Side-chain edits in a minibinder against an FMN reductase

The target is the NADPH-dependent FMN reductase from Actinomycetes.

Target sequence: MTARLKILAINGSERDGNTADVLRHAAEAAEQRGVDFETVDLRNTWMERCGPCGDCNDRPVACELADGVPGVVRKMVDADGIIFAAPVHGFGTSSLMQTFIERAGVGYLRFDRPLSNKVAGVISVARRYSAGEVWAQLTVNALLNRMIVVGSGFPATVHALHRGDALKDEEGLKNVTRLVHRMADMMQLLDDHRRLTGEDDLLPSGEVNERVGLALNETGASA

Starting binder sequence: MTEAERQHRKQGLADAIDYNEFQRERNTKGAAKTDDENVRADARWMVASAIEVKEQLEVRLRALD

Folding the sequences together gives this model.
């Protein structure tokens, strides 16, 4: 018996409500393809905001913050696929998701990009406005991490006003199913490639740091 | 500090220690794989940083015992 491929979903909702319902639907879609599905609820994750400890984007330094973020990032590294799922708050992503992508994207991910080639999906949940904007914001974050964002058709945006309404958005939930199934297809393709080639990584890591050479020159010379 | 806060801090430190060890190992391998001197130097810098941060985290973890 071989280990099943796994999707880790990052849930940016402050409550067990519509976004959680959508993720339970996504988990059912993953099971239909024999894919494990785990959710991390950011509301239950102790997260410090990014502080004044230096600019991890400018040079290759490790992060000193020791809260719940390193553990979540480690789970992302161990997964085959990542879903970023967030409600719209204030015409943007939730504050929990925003804090997480700032914390996880700085220092941990940018210089060695351990999430390269992981399959990414985005789910946004909105009452009326900005589902597409949040979807696009999180998609750019996935692309920045060199993840593979799958083309599953219409974006997985789900509309809900009151608790339980997400389950009534039949078109939105269908788009979530299509996203998860397409992620599973790509994850399987990548796994087949690894088995055929014997390589753990689809692409060489030589393109992981766009700032190569700049940090070295700044430590004692011009930046 | 409550016991719940102490347990959360200990877990965060343990996870950060584990992640820094993962970073050290990954960047050690990356430095060995590349022919690009700048990529190698960046990877070695990250290794040194991960070692230093891991040591500081271990001191902080012991202080909670």
């Amino acid at each position: 018996m071989t280990a099943r491929l796994k999707i880790l979903a990052i849930n940016g909702s402050e409550r067990d409500g519509n976004t959680a319902d959508v993720l339970r639907h996504a988990a059912e879609a993953a099971e239909q393809r024999g894919v494990d599905f785990e959710t991390v609820d950011l509301r239950n994750t102790w997260m410090e905001r990014c502080g004044p400890c230096g600019d991890c984007n400018d040079r290759p330094v490790a992060c000193e913050l020791a809260d719940g973020v390193p553990g979540v990032v480690r789970k992302m590294v161990d997964a085959d696929g990542i879903i970023f799922a967030a409600p719209v708050h204030g015409f943007g992503t939730s504050s929990l998701m925003q804090t997480f992508i700032e914390r996880a994207g700085v220092g941990y991910l940018r210089f060695d990009r351990p999430l390269s080639n992981k399959v990414a999906g985005v789910i946004s949940v909105a009452r009326r406005y900005s589902a597409g904007e949040v979807w696009a914001q999180l998609t750019v974050n996935a692309l920045l991490n060199r993840m593979i964002v799958v083309g599953s058709g219409f974006p997985a945006t789900v509309h809900a006003l009151h608790r339980g309404d997400a389950l009534k958005d039949e078109e939105g939930l269908k788009n979530v199913t299509r996203l998860v199934h397409r992620m599973a297809d790509m994850m399987q393709l990548l796994d087949d490639h690894r088995r055929l080639t014997g390589e753990d990584d689809l692409l060489p890591s030589g393109e992981v740091n766009e700032r190569v050479g700049l940090a070295l020159n700044e430590t004692g010379a011009s930046a | 500090m409550t016991e719940a806060e102490r347990q959360h801090r200990k877990q965060g430190l343990a996870d950060a220690i584990d992640y820094n060890e993962f970073q050290r190992e990954r960047n050690t391998k990356g430095a060995a794989k590349t022919d690009d001197e700048n990529v190698r130097a960046d990877a070695r810098w990250m290794v040194a940083s991960a070692i230093e941060v891991k040591e500081q985290l271990e001191v902080r973890l012991r202080a909670l015992d």

All structures and binding effects described here are computed predictions, and none has been measured.

The first mutant changes Asp36 to Lys in the binder's loop and Leu57 to Arg in its second helix. With these edits, predicted affinity falls. Position 36 has no lasting contact before or after, while Arg57 gains one with target Ala62. The contacts do not explain the decline, and the starting design is kept.

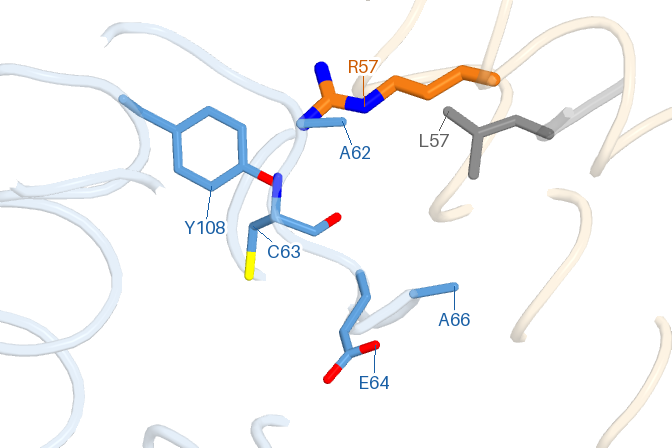
Binder Leu57 to Arg near target Ala62, Glu64 and Ala66, with the old side chain gray, the new one orange and target residues blue. The close-ups each come from a single predicted structure, whose polar contacts are dashed; the text follows the consensus of the predictions, so the two can differ.

Changing Arg26 to Met and Asn27 to Asp, both in the first helix, yields a binder predicted to grip less firmly than the starting design. Arg26 forms a salt bridge with target Asp112, and both original residues hydrogen-bond to it. Met26 loses contact, and Asp27 brings a like charge close, so lost bonds and repulsion probably both contribute.

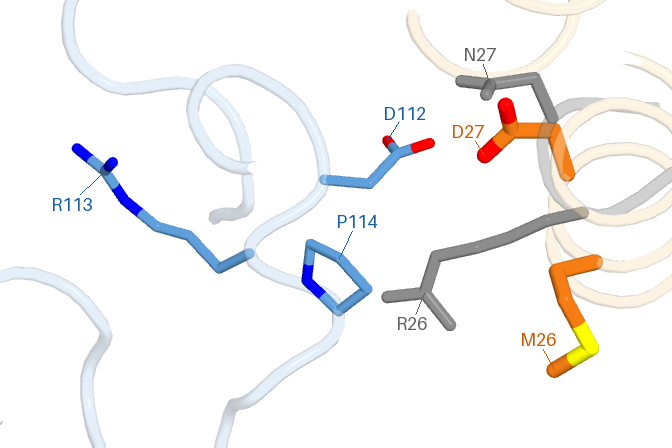
Binder Arg26 to Met and Asn27 to Asp, with target Asp112, Arg113 and Pro114.

A mutant with Tyr19 to Ser in the first helix and Val39 to Met in the second is predicted to be a far weaker binder. Tyr19 lies against target Val73, Arg74 and Tyr108 and hydrogen-bonds to the Tyr108 backbone, whereas binder Val39 only grazes target Gly206. The mutant cannot be placed reliably on the target, but losing the aromatic ring is the likelier cause.

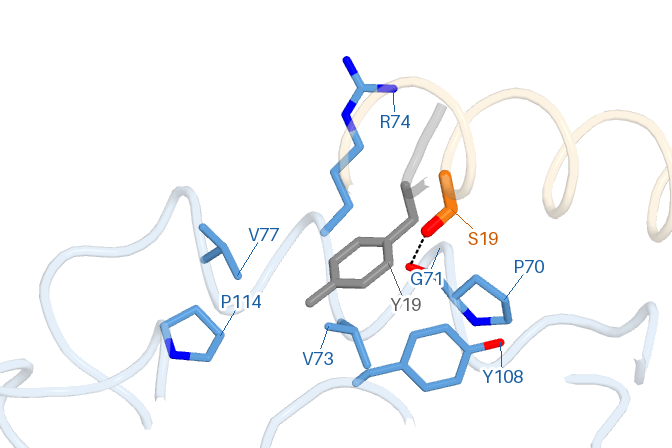
Binder Tyr19 to Ser, with target Val73, Arg74 and Tyr108.

With Phe22 to Val and Asn27 to Ala in the first helix, the modelled complex binds less tightly. Phe22 spans target Arg74, Val77 and Pro114, of which the smaller valine reaches only Arg74. Ala27 cannot keep the hydrogen bond to target Asp112. Either loss could account for the result.

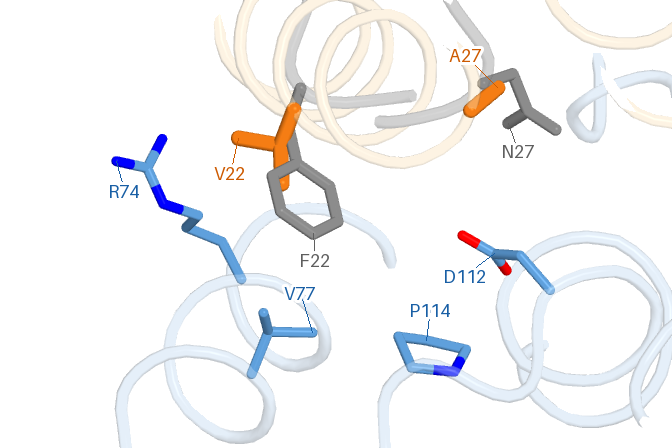
Binder Phe22 to Val and Asn27 to Ala, with target Arg74, Val77, Asp112 and Pro114.

When Glu5 to Ile and Asn27 to Tyr go into the first helix, computed affinity falls. Position 5 goes from no stable contact to brushing target Trp46. Tyr27 still hydrogen-bonds to target Asp112, but binder Arg26 loses its bond to that residue's backbone, perhaps disturbed by the bulky ring.

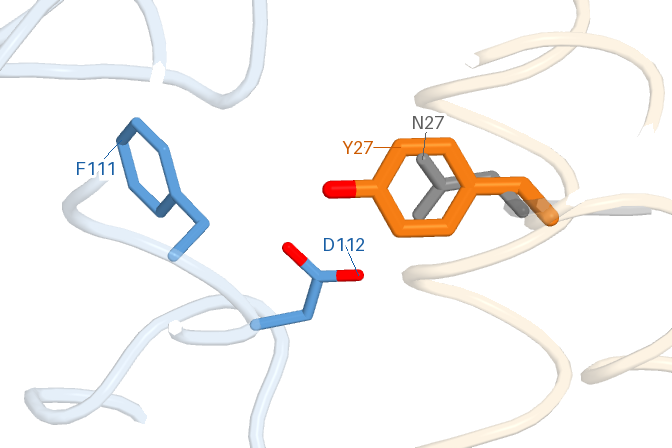
Binder Asn27 to Tyr, with target Phe111 and Asp112.

Tyr19 to Phe, with Asp42 to Arg in the second helix, yields a binder expected to grip about as firmly as the starting design, which stays in place. Phe19 keeps its packing with target Val73 and Tyr108 but loses Arg74 and the backbone hydrogen bond. Arg42 meets target Val208 and Val212, where aspartate only skimmed Asn209 and Arg211. The ring at binder position 19 seems to matter more than the hydroxyl, although new contacts may mask a cost.

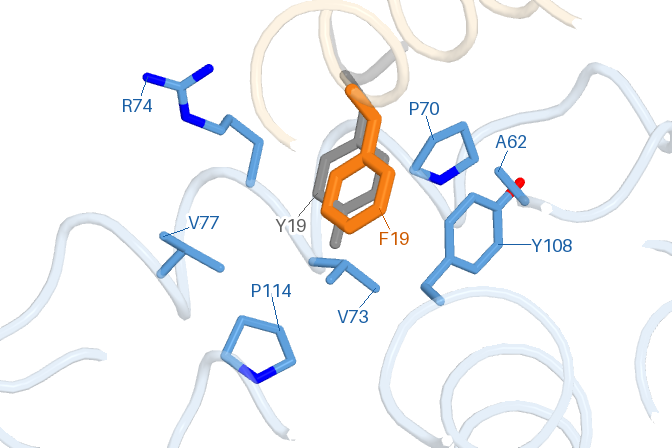
Binder Tyr19 to Phe, with target Val73, Arg74 and Tyr108.

The mutant carrying Asn38 to Glu and Trp45 to Glu, both in the second helix, is predicted to be a far stronger binder. Trp45 rests on target Pro60 and Leu216; Glu45 keeps the proline contact and forms a salt bridge with target Arg59. Position 38, previously unengaged, now hydrogen-bonds to target Asn209 and lies against Arg211, and binder Asp36 also bonds to that asparagine. Acidic side chains appear to suit this arginine-bearing surface, though neither edit is tested alone. Both are carried forward in the best design so far.

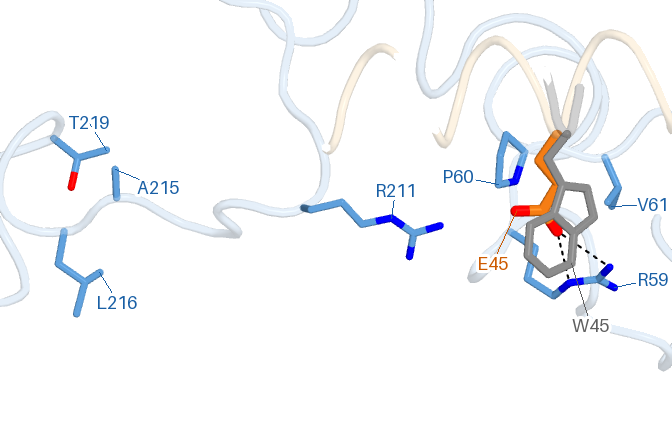
Binder Trp45 to Glu, with target Arg59, Pro60, Arg211 and Leu216.

With Glu45 to Ile and Ser49 to Asn in the second helix, the complex is predicted to bind less tightly than the best design so far. Ile45 retains target Pro60 but cannot pair with Arg59. Asn49 trades serine's hydrogen bond to the target's Ala62 backbone for bonds to Arg59 and the Pro60 backbone. The binder shifts and loses its bonds to target Asn209, and the new bonds apparently do not compensate.

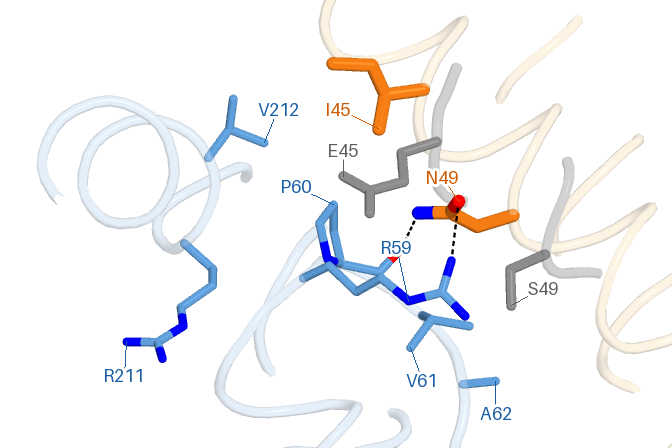
Binder Glu45 to Ile and Ser49 to Asn, with target Arg59, Pro60, Val61 and Ala62.

Putting Asp36 to Glu and Glu45 to Asn into the binder lowers predicted affinity sharply. Neutral Asn45 gives up the salt bridge to target Arg59 and scarcely reaches Pro60. The longer Glu36 loses the hydrogen bond to target Asn209, as does binder Glu38. Reach may therefore matter as well as charge.

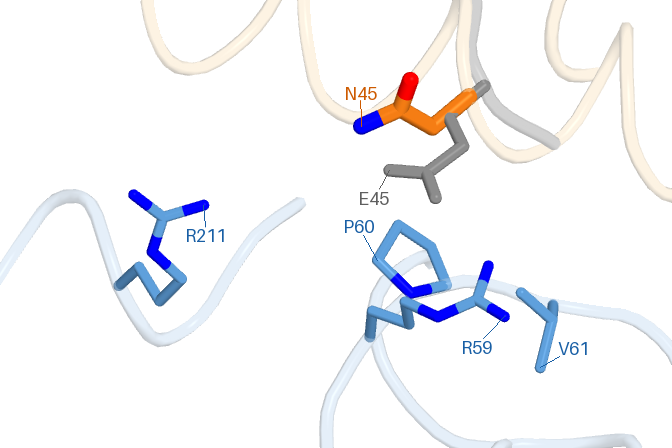
Binder Glu45 to Asn, with target Arg59 and Pro60.

Asp36 to Asn, with Met46 to Trp in the second helix, yields a looser predicted grip. Trp46 extends methionine's packing on target Pro60 and Val61 to Phe111 and Asp112, but loses the backbone hydrogen bond with Pro60. Binder Asn36 and Glu38 no longer bond to target Asn209. Extra packing seems a poor exchange for these polar contacts.

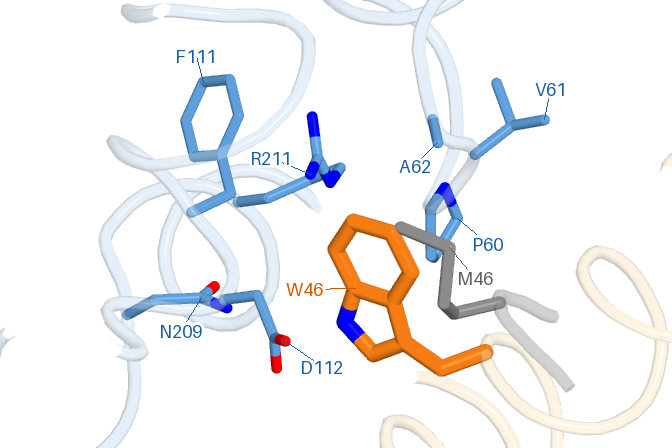
Binder Met46 to Trp, with target Pro60, Val61, Phe111 and Asp112.

Built from the best design so far, the second-helix mutant with Asp42 to Met and Val53 to Leu is predicted to be the weaker binder. Leu53 touches target Ala62 and Glu64 just as valine does. Asp42 by now forms a salt bridge with target Arg211, which Met42 forfeits while still lying against target Pro60 and Phe111. The bonds to target Asn209 also go, suggesting that the charge helps hold this region together.

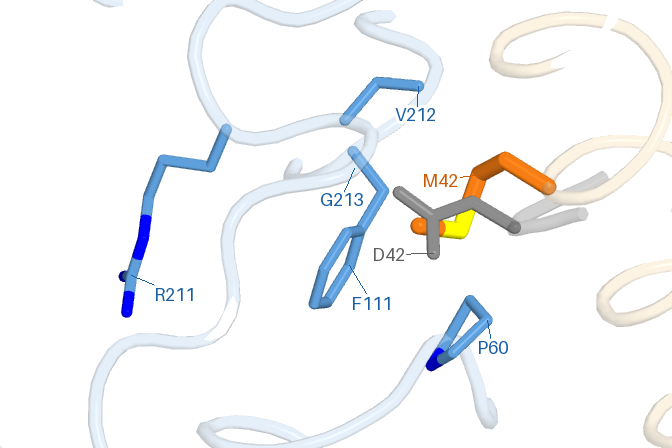
Binder Asp42 to Met, with target Pro60, Phe111, Arg211 and Val212.

The modelled complex with Phe22 to Met in the first helix and Ala50 to Val in the second binds less tightly. Position 50 hardly meets target Ala62 in either form. Met22 keeps target Arg74 and Val77 but misses Pro114, as valine did, so a broad ring probably fills this site better.

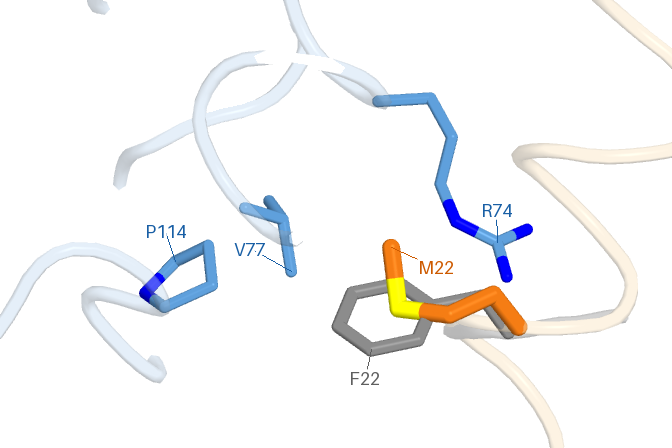
Binder Phe22 to Met, with target Arg74, Val77 and Pro114.

When Gly30 to Ile enters the first helix and Leu57 to Asn the second, predicted affinity rises. Ile30 rests against target Glu207, where glycine made no lasting contact, while position 57 still only brushes target Glu64 and Ala66. Binder Ala16 loses contact with target Pro70. Added packing or the replacement of a flexible helical glycine may explain the gain, but the edits cannot be separated. Both join the best design so far.

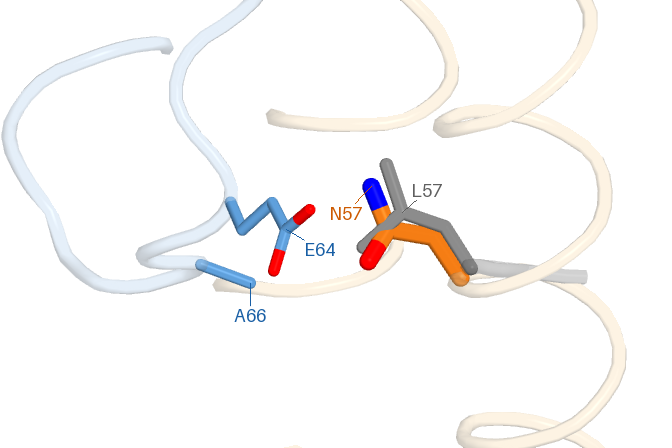
Binder Leu57 to Asn, with target Glu64 and Ala66.

His8 to Tyr in the first helix, with Asp42 to Phe, yields a binder expected to hold less firmly than this new design. Tyr8 makes fuller contact with target Trp46. Phe42 adds packing on target Asn209 and Val212 but gives up the Arg211 salt bridge. As with methionine, hydrophobic contact seems not to replace the charge.

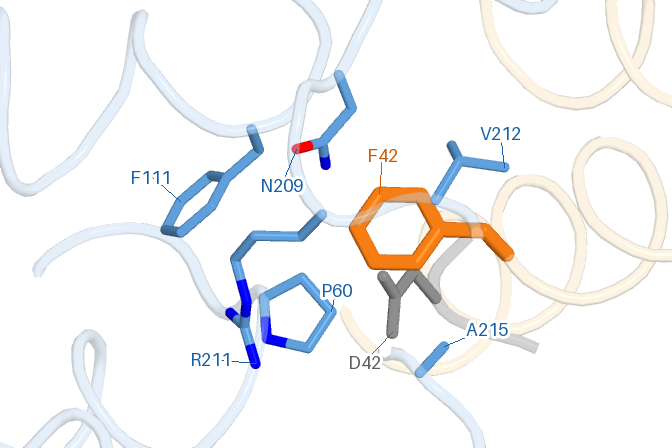
Binder Asp42 to Phe, with target Pro60, Phe111, Asn209, Arg211 and Val212.

The mutant with Phe22 to Val and Asn27 to His is predicted to be much the weaker binder. Val22 again loses target Val77 and Pro114, and His27 lacks asparagine's hydrogen bond to target Asp112. Binder Tyr19, Ile30 and Asp36 lose contacts too, and this wider disturbance may explain the size of the drop.

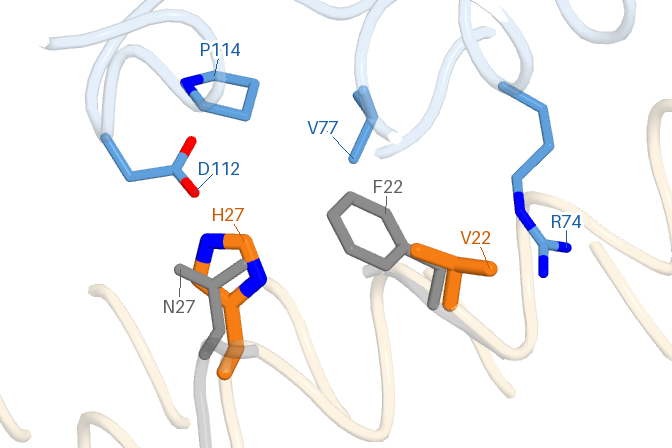
Binder Phe22 to Val and Asn27 to His, with target Arg74, Val77, Asp112 and Pro114.

With Leu13 to Val in the first helix and Met46 to Gln in the second, the computed complex is less tight. The shorter Val13 nearly loses leucine's contact with target Ala66. Polar Gln46 keeps the backbone bond to target Pro60 but no longer covers Val61. Reduced nonpolar packing at either site is a plausible cause.

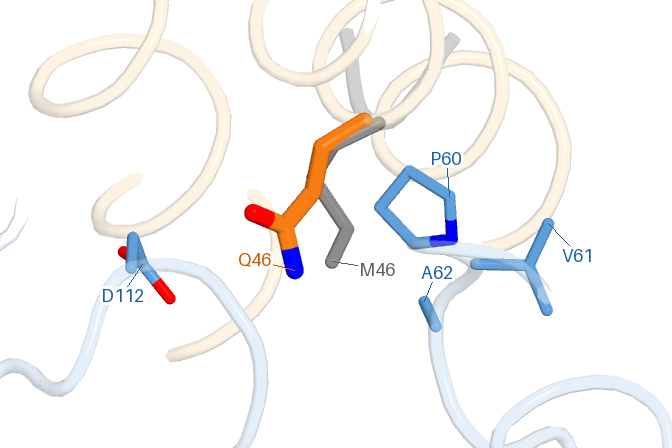
Binder Met46 to Gln, with target Pro60 and Val61.

When Asn27 to Met and Glu38 to Gly are introduced, predicted affinity falls. Met27 lies against target Phe111 and Asp112 without asparagine's hydrogen bond. Gly38 loses glutamate's contacts with target Asn209 and Arg211 and may also loosen its helix.

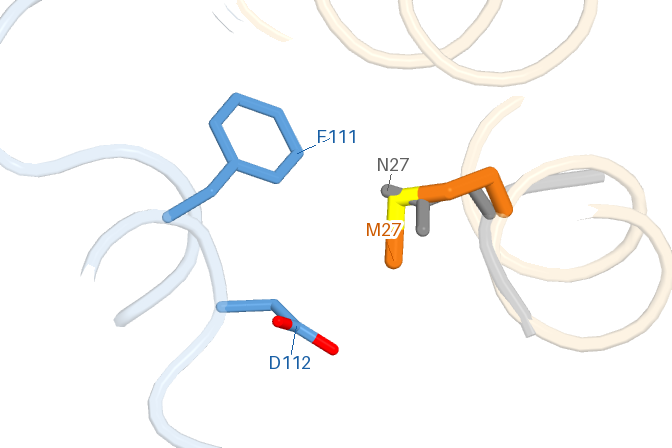
Binder Asn27 to Met, with target Phe111 and Asp112.

The best design overall carries Gly30 to Ile, Asn38 to Glu, Trp45 to Glu and Leu57 to Asn. It is predicted to bind far more strongly than the starting design, and its interface is modelled with confidence.

Final binder sequence: MTEAERQHRKQGLADAIDYNEFQRERNTKIAAKTDDEEVRADAREMVASAIEVKEQNEVRLRALD

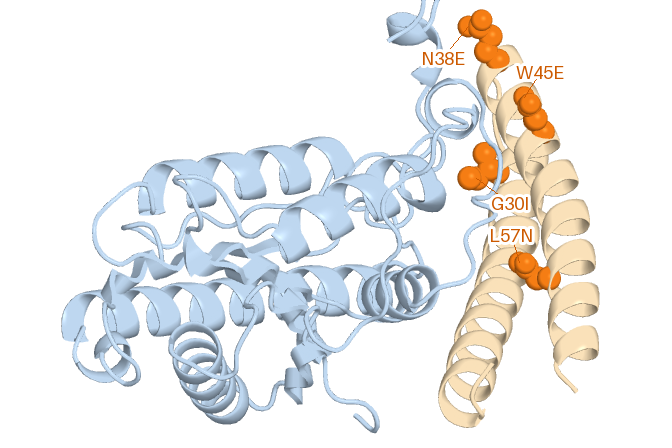
The whole final complex, with the target pale blue, the binder pale orange and side chains that differ from the start as orange spheres.

On the binder's first helix, the predictions favor aromatic rings: Tyr or perhaps Phe at 19, against target Val73 and Tyr108, and Phe at 22, across target Arg74, Val77 and Pro114. They also favor binder Arg26 and Asn27 as polar partners for target Asp112, with binder Leu13 and Ile30 adding packing at either end.

On the loop and second helix, they favor acidic residues: binder Asp36 and Glu38 for target Asn209, binder Asp42 for target Arg211, and binder Glu45 for target Arg59. Beside these, binder Met46 suits the nonpolar target residues Pro60 and Val61.

Because the edits come in pairs, each preference is an inference. Together, the predictions argue against shrinking the aromatic residues at 19 and 22, placing negative charge beside target Asp112, and trading salt bridges or hydrogen bonds for hydrophobic bulk.